Interviewer: The target is the flagellar biosynthetic protein FliS from Polynucleobacter.

Target sequence: MNKAALKYADGNNLTSVMAADARELIVLIHERIFDHLTTAKKALENDQMPADSFVKASDLIIKGLLGCLDYKKGKEIAENLSVIYLWSIQELISARAERSADKVQDVINTLTPLYEAWVEISDRV

Starting binder: YRGLSDDELVEVLSEQNEALADAFETAREKVENGEADENDEDVRNYKLMARAVRRILRRKLGIDL

Modelled complex:
């Protein structure tokens, strides 16, 4: 049937395989965040309050991105990522309070270069 | 992994993240020590992420690194 899965059975380097899994998971988490943010933006454009979408997006940023940072190993990159993630969380709080679809889009635009970098790292030209 | 819930994705990432953090740590140390091999994919990945982060900080948040 399929696949490339048989090639991994031939390798002995579990560390490289596990690093690849983390990269894929991070890409998926960004995609889920964007799904929730897009849902929230569209709801706001229809004069609805998408509280559930705001919570889901914020939880993924807090738990999946901010909460998985390793400050000892990552040092400056981890610290700088935390600044971006905390800004994003604060901006979403403001977007919800103000019912601002534009601020939701600002968070999407801010996180997109990180997502694109992770996609490129995952070898997805 | 696409079939996992949001909470399940986070949980699996927290279990798998150490290898990635180790790769970034090693790549950063090579760059800082002047020992980076231009063909080292972990060094390339580190530099890609560092560049993306720096661009966002400068462009969106007004922080110049």
């Amino acid at each position: 049937m399929n696949k490339a899965a048989l090639k991994y059975a031939d390798g002995n380097n579990l560390t490289s395989v596990m690093a690849a899994d983390a990269r894929e998971l991070i890409v998926l988490i960004h995609e889920r965040i964007f799904d929730h943010l897009t849902t929230a933006k569209k709801a706001l454009e229809n004069d609805q309050m998408p509280a559930d979408s705001f919570v889901k997006a914020s939880d993924l940023i807090i738990k999946g991105l901010l909460g998985c940072l390793d400050y000892k190993k990552g040092k400056e990159i981890a610290e700088n990522l935390s600044v971006i993630y905390l800004w994003s969380i604060q901006e979403l709080i403001s977007a919800r309070a103000e019912r601002s679809a534009d601020k939701v889009q600002d968070v999407i635009n801010t996180l997109t270069p990180l997502y694109e970098a992770w996609v490129e790292i995952s070898d997805r030209v | 992994y696409r079939g996992l819930s949001d909470d399940e994705l986070v949980e699996v990432l927290s279990e798998q993240n150490e290898a990635l953090a180790d790769a970034f740590e090693t790549a950063r140390e090579k760059v800082e020590n002047g020992e980076a091999d231009e063909n080292d994919e972990d060094v390339r990945n580190y530099k890609l992420m560092a560049r993306a982060v720096r661009r966002i900080l400068r462009r969106k948040l007004g922080i110049d690194l």

Designer: All structures and effects here are computed, not measured, with each outcome resting on a prediction of the interface.

Interviewer: What happens with N17D and F24V, in the binder's first helix?

Designer: The calculation strongly disfavors them. Originally, Asn17 hydrogen-bonds to the backbone of target Cys68, and Phe24 rests against target Trp118. The mutant has no reliable placement, so its contacts are unknown. Losing an amide donor and an aromatic ring could both matter.

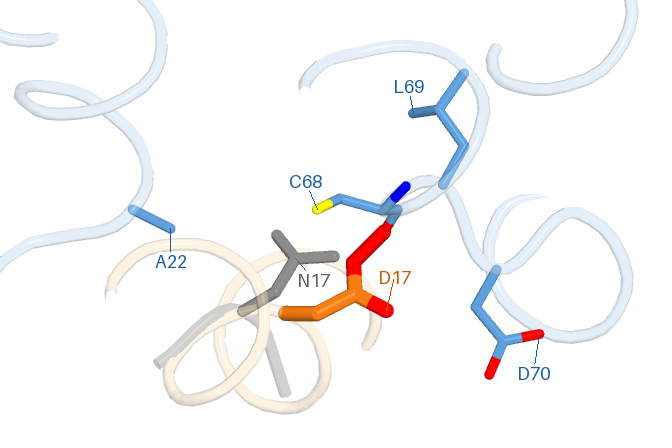
N17D near target Cys68 and Asp70, with the old side chain gray, the new one orange and target residues blue. In every panel, a dashed line is a polar contact in that particular model; a bond that most other predictions lack is treated as absent in the text.

Interviewer: And L9R with V10D, earlier in that helix?

Designer: The modelled interaction gets weaker. Leu9 lies against target Leu28, Ile29 and Arg32, and Val10 against target Lys63 and Gly64. Their replacements only graze the target, suggesting that charges suit these packing sites poorly.

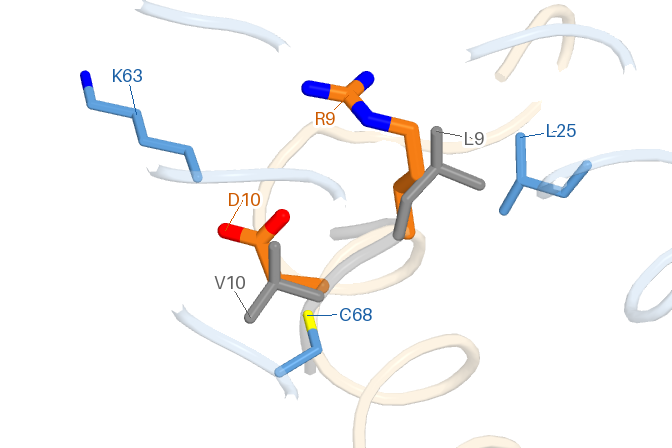
L9R and V10D near target Leu25, Lys63 and Cys68, with the old binder overlaid on the new pose.

Interviewer: What about D6F and R28D, toward opposite ends of that helix?

Designer: They are predicted to diminish binding sharply. Asp6 forms a salt bridge with target Arg32 and a hydrogen bond with target His36, which phenylalanine cannot reproduce. Arg28 hydrogen-bonds to the backbone of target Lys73. This mutant's position is too uncertain to show which change matters more.

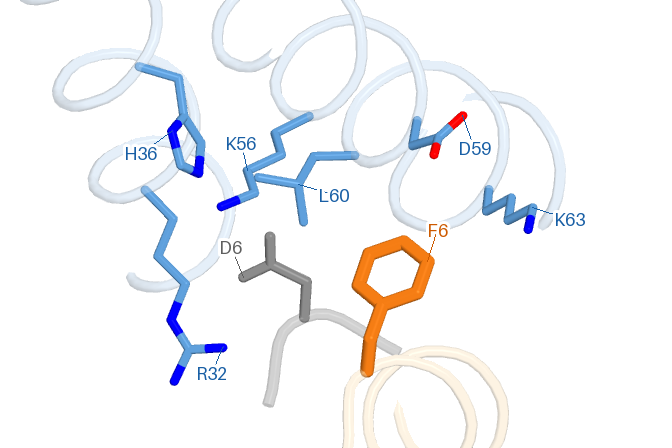
D6F beside target Arg32, His36 and Leu60.

Interviewer: What do N45D and M49V do in the second helix?

Designer: This mutant is expected to be a stronger binder, and becomes the parent. Asp45 keeps asparagine's contact with target Ile121 and adds salt bridges to target Arg23 and Arg124. Val49 retains target Trp118, trading methionine's contacts with Ala117 and Ile121 for Ile77. Binder Glu41 and Arg44 also gain salt bridges. Charge pairing plausibly helps, though neither replacement is isolated.

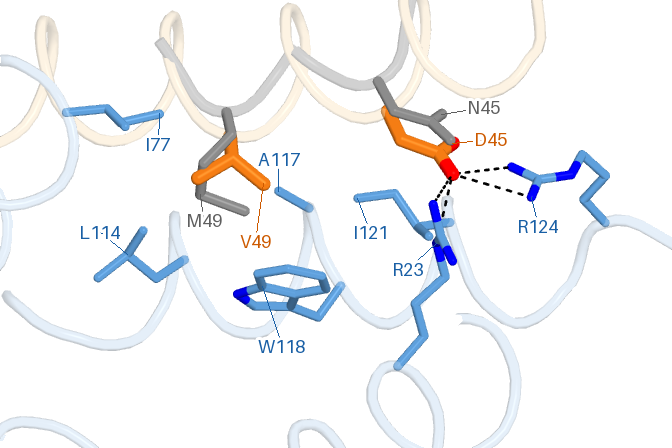
N45D and M49V among target Arg23, Ile77, Trp118, Ile121 and Arg124.

Interviewer: How do L13M and A19N fare in the first helix?

Designer: Predicted binding is essentially unchanged, so the parent stays. Met13 keeps leucine's contacts with target Leu25, Ile26, Ile29 and Cys68, losing Ala22. Ala19 has no consistent partner in this parent, while Asn19 hydrogen-bonds to the backbone of target Met18, without evident net benefit.

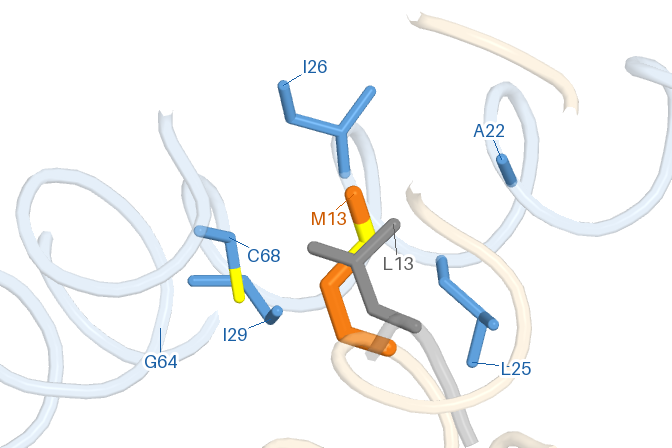
L13M among target Leu25, Ile26, Ile29 and Cys68.

Interviewer: Suppose Q16F, in the first helix, accompanies D45N.

Designer: The calculation disfavors that pair. Phe16 keeps glutamine's contacts with target Ala22 and Leu25 but exchanges Met18 for Asp21. Asn45 still meets target Ile121 but loses both salt bridges, hinting that the negative charge matters.

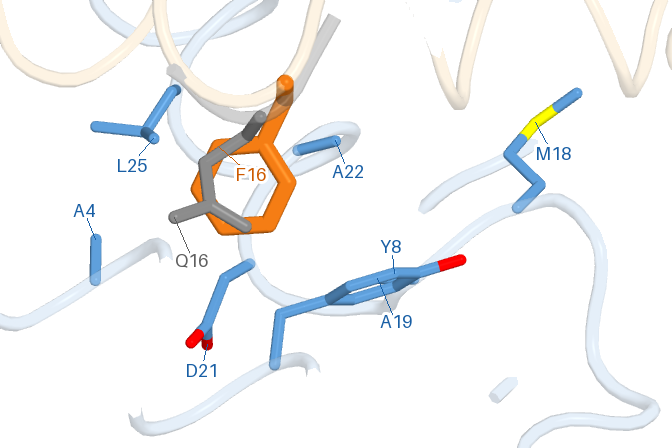
Q16F near target Met18, Asp21, Ala22 and Leu25.

Interviewer: And A19Q with D45W?

Designer: A much weaker binder is expected. Gln19 reaches target Met18, while Trp45 lies against target Arg23, Trp118 and Ile121. That added bulk apparently cannot make up for aspartate's salt bridges.

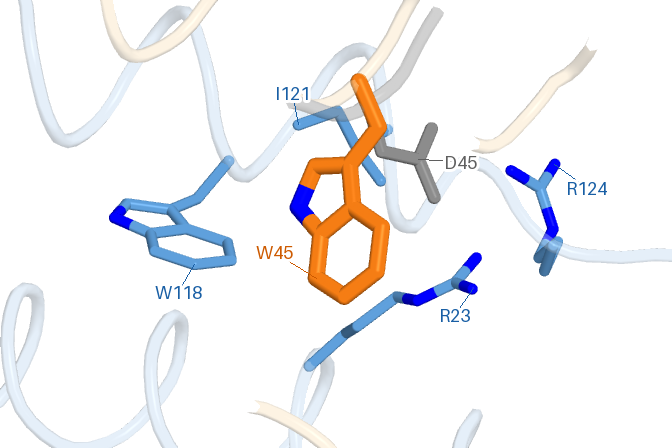
D45W beside target Arg23, Trp118, Ile121 and Arg124.

Interviewer: What about F24Q with D45V?

Designer: They are predicted to be harmful. Gln24 loses the ring's contact with target Trp118 and finds no lasting substitute. Val45 touches target Arg23, Trp118 and Ile121 but cannot pair charges. Either loss could contribute.

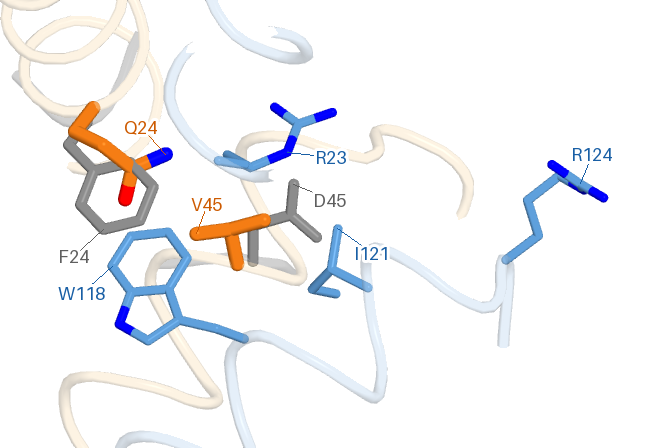
D45V and F24Q near target Arg23, Trp118 and Ile121.

Interviewer: What follows from L48E and A52G, in the second helix?

Designer: The modelled interaction gets far weaker. Glu48 keeps leucine's neighbors, target Glu120 and Ile121, and adds Ala117, but puts acid beside acid. Binder Arg44 loses its salt bridge to that Glu120. Gly52 lacks the methyl that meets target Pro113 and Leu114, and may also loosen the helix.

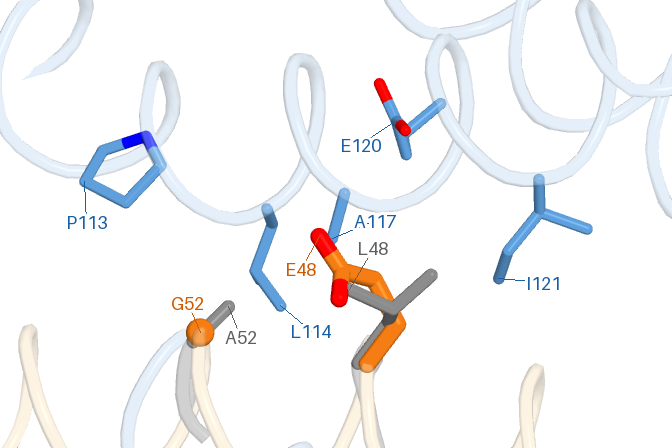
L48E and A52G facing target Pro113, Leu114, Glu120 and Ile121.

Interviewer: And A19L with L57R, late in the second helix?

Designer: This mutant is disfavored by the calculation. Leu19 gains contact with target Met18 and Ala19. However, Leu57 nestles against target Asn80, Val83 and Ile84, whereas Arg57 merely brushes target Glu76 and Asn80. Lost hydrophobic contact is a likely cost.

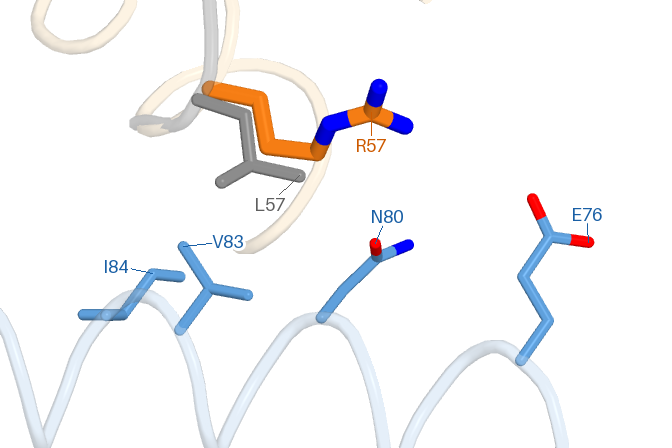
L57R near target Glu76, Asn80, Val83 and Ile84.

Interviewer: How about D45E with L57Q?

Designer: Together they are predicted to diminish binding. Glu45 keeps the salt bridge to target Arg23 but not Arg124. Gln57 retains only target Asn80, again abandoning Val83 and Ile84. With both changed, glutamate's own effect is unclear.

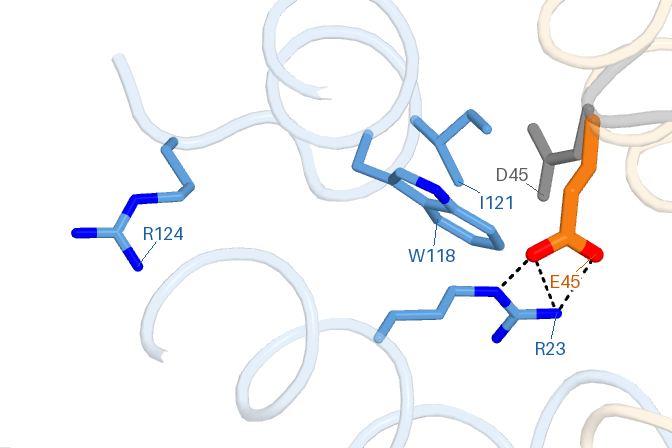
D45E beside target Arg23, Trp118, Ile121 and Arg124.

Interviewer: What of L4I, in the binder's opening loop, with Q16V?

Designer: They are predicted to boost binding, and are carried forward into the new parent. Ile4 preserves leucine's backbone hydrogen bond with target Arg32. Val16 keeps target Met18 and Ala22, exchanging Leu25 for Asp21. Binder Leu9 gains target Leu25 and Ile29 while leaving Arg32. A compact side chain at 16 may let the helix settle better, but the contacts don't establish the cause.

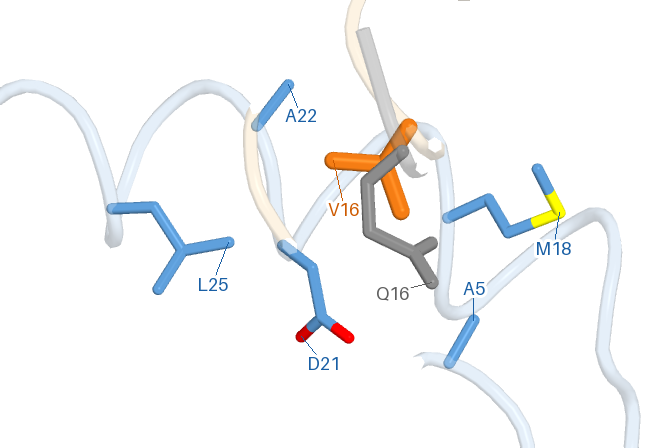
Q16V near target Met18, Asp21, Ala22 and Leu25.

Interviewer: What do R28Q and V49L do?

Designer: The modelled interaction weakens. Gln28 loses arginine's hydrogen bond to the backbone of target Lys73, although it also removes a positive charge near target Lys75. Leu49 touches target Ile77 and Trp118 just as valine does, but binder Ala52 loses target Leu114.

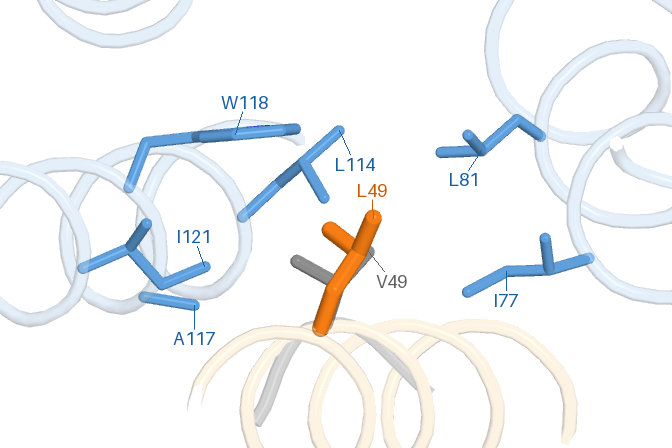
V49L among target Ile77, Leu114 and Trp118.

Interviewer: And V49L with L9N?

Designer: That combination is predicted to be very harmful. Asn9 hardly reaches target Leu25, Leu28 and Ile29, the hydrophobic patch that leucine covers. Leu49 keeps the same partners, and binder Ala52 again loses target Leu114, so the longer side chain may nudge the second helix away.

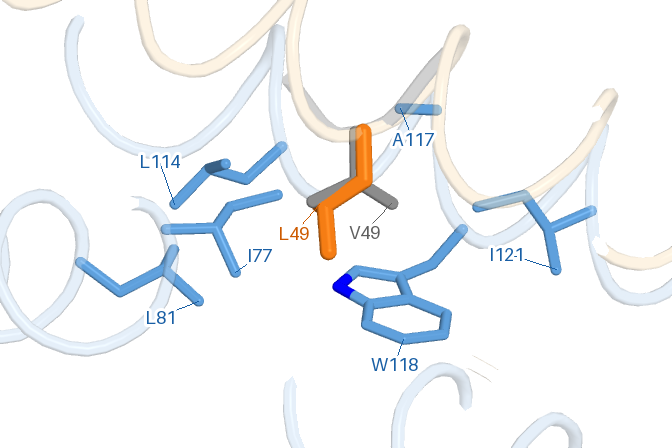
V49L near target Ile77, Leu81, Leu114 and Trp118.

Interviewer: What about L13M with R28F?

Designer: Expect a weaker binder. Here Met13 retains only target Ile29 among leucine's partners and adds Gly64. Phe28 lies against target Gly74 and Lys75 without the hydrogen bond to Lys73, and binder Glu18 loses its salt bridge to that lysine. Methionine seemed tolerated earlier, which casts suspicion on R28F, though the parent differs.

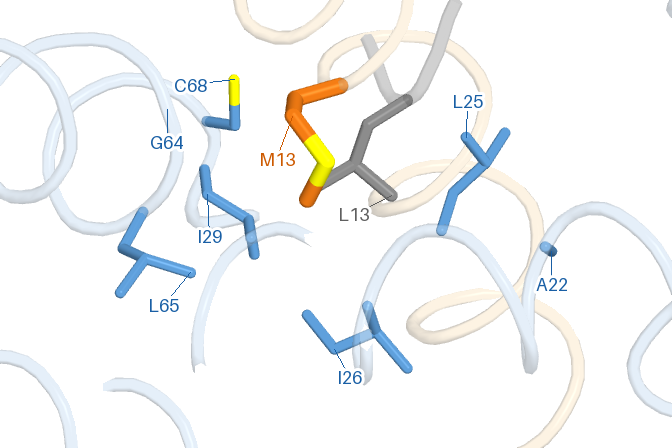
L13M near target Leu25, Ile29, Gly64 and Cys68.

Interviewer: And V10Y with L48I?

Designer: The calculation heavily disfavors them. Tyr10 keeps valine's contact with target Lys63, leaves Gly64, and reaches Asp59 and Leu60, hydrogen-bonding to the latter's backbone. Binder Leu9 and Val12 both lose target Leu25, suggesting that the ring displaces the helix. Ile48 keeps leucine's partners and adds target Ala117, but could share the blame.

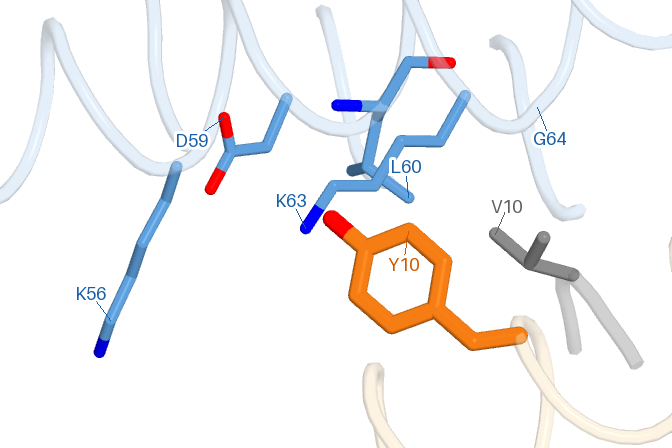
V10Y beside target Asp59, Leu60, Lys63 and Gly64.

Interviewer: Which design is best overall?

Designer: The one carrying L4I, Q16V, N45D and M49V. It is expected to be a much stronger binder than the start, and its interface is modelled with confidence.

Final binder: YRGISDDELVEVLSEVNEALADAFETAREKVENGEADENDEDVRDYKLVARAVRRILRRKLGIDL

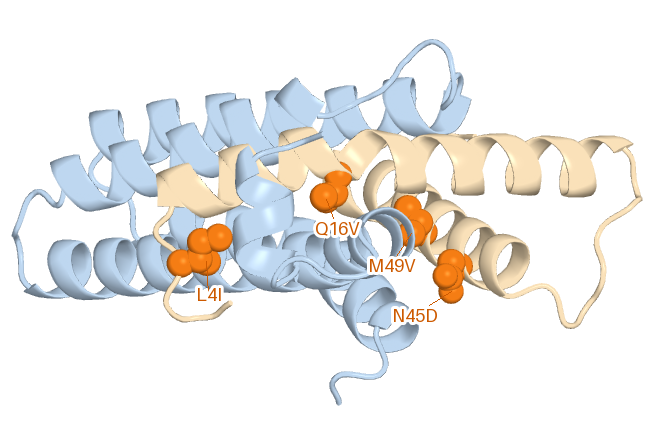
The final complex, with the target pale blue, the binder pale orange and side chains that differ from the start as orange spheres.

Interviewer: What does this target want from a binder?

Designer: The predictions favor hydrophobic side chains on both helices, though every replacement was judged in a pair. In the first, binder Leu9 and Leu13 cover the patch around target Leu25 and Ile29, compact valines suit positions 10 and 16, and Phe24 meets target Trp118. In the second, binder Leu48, Val49 and Ala52 lie against target Ile121, Trp118 and Leu114 respectively, with Leu57 against target Val83 and Ile84.

Around these, the predictions favor specific polar partners: binder Asp45 for target Arg23, Asp6 for target Arg32 and His36, and Asn17 and Arg28 as donors to the target backbone. They argue against polar or charged residues at binder positions 9 and 57, an acid at 48, glycine at 52, aromatic bulk at 10 or 16, and trading Asp45's charge for extra contact.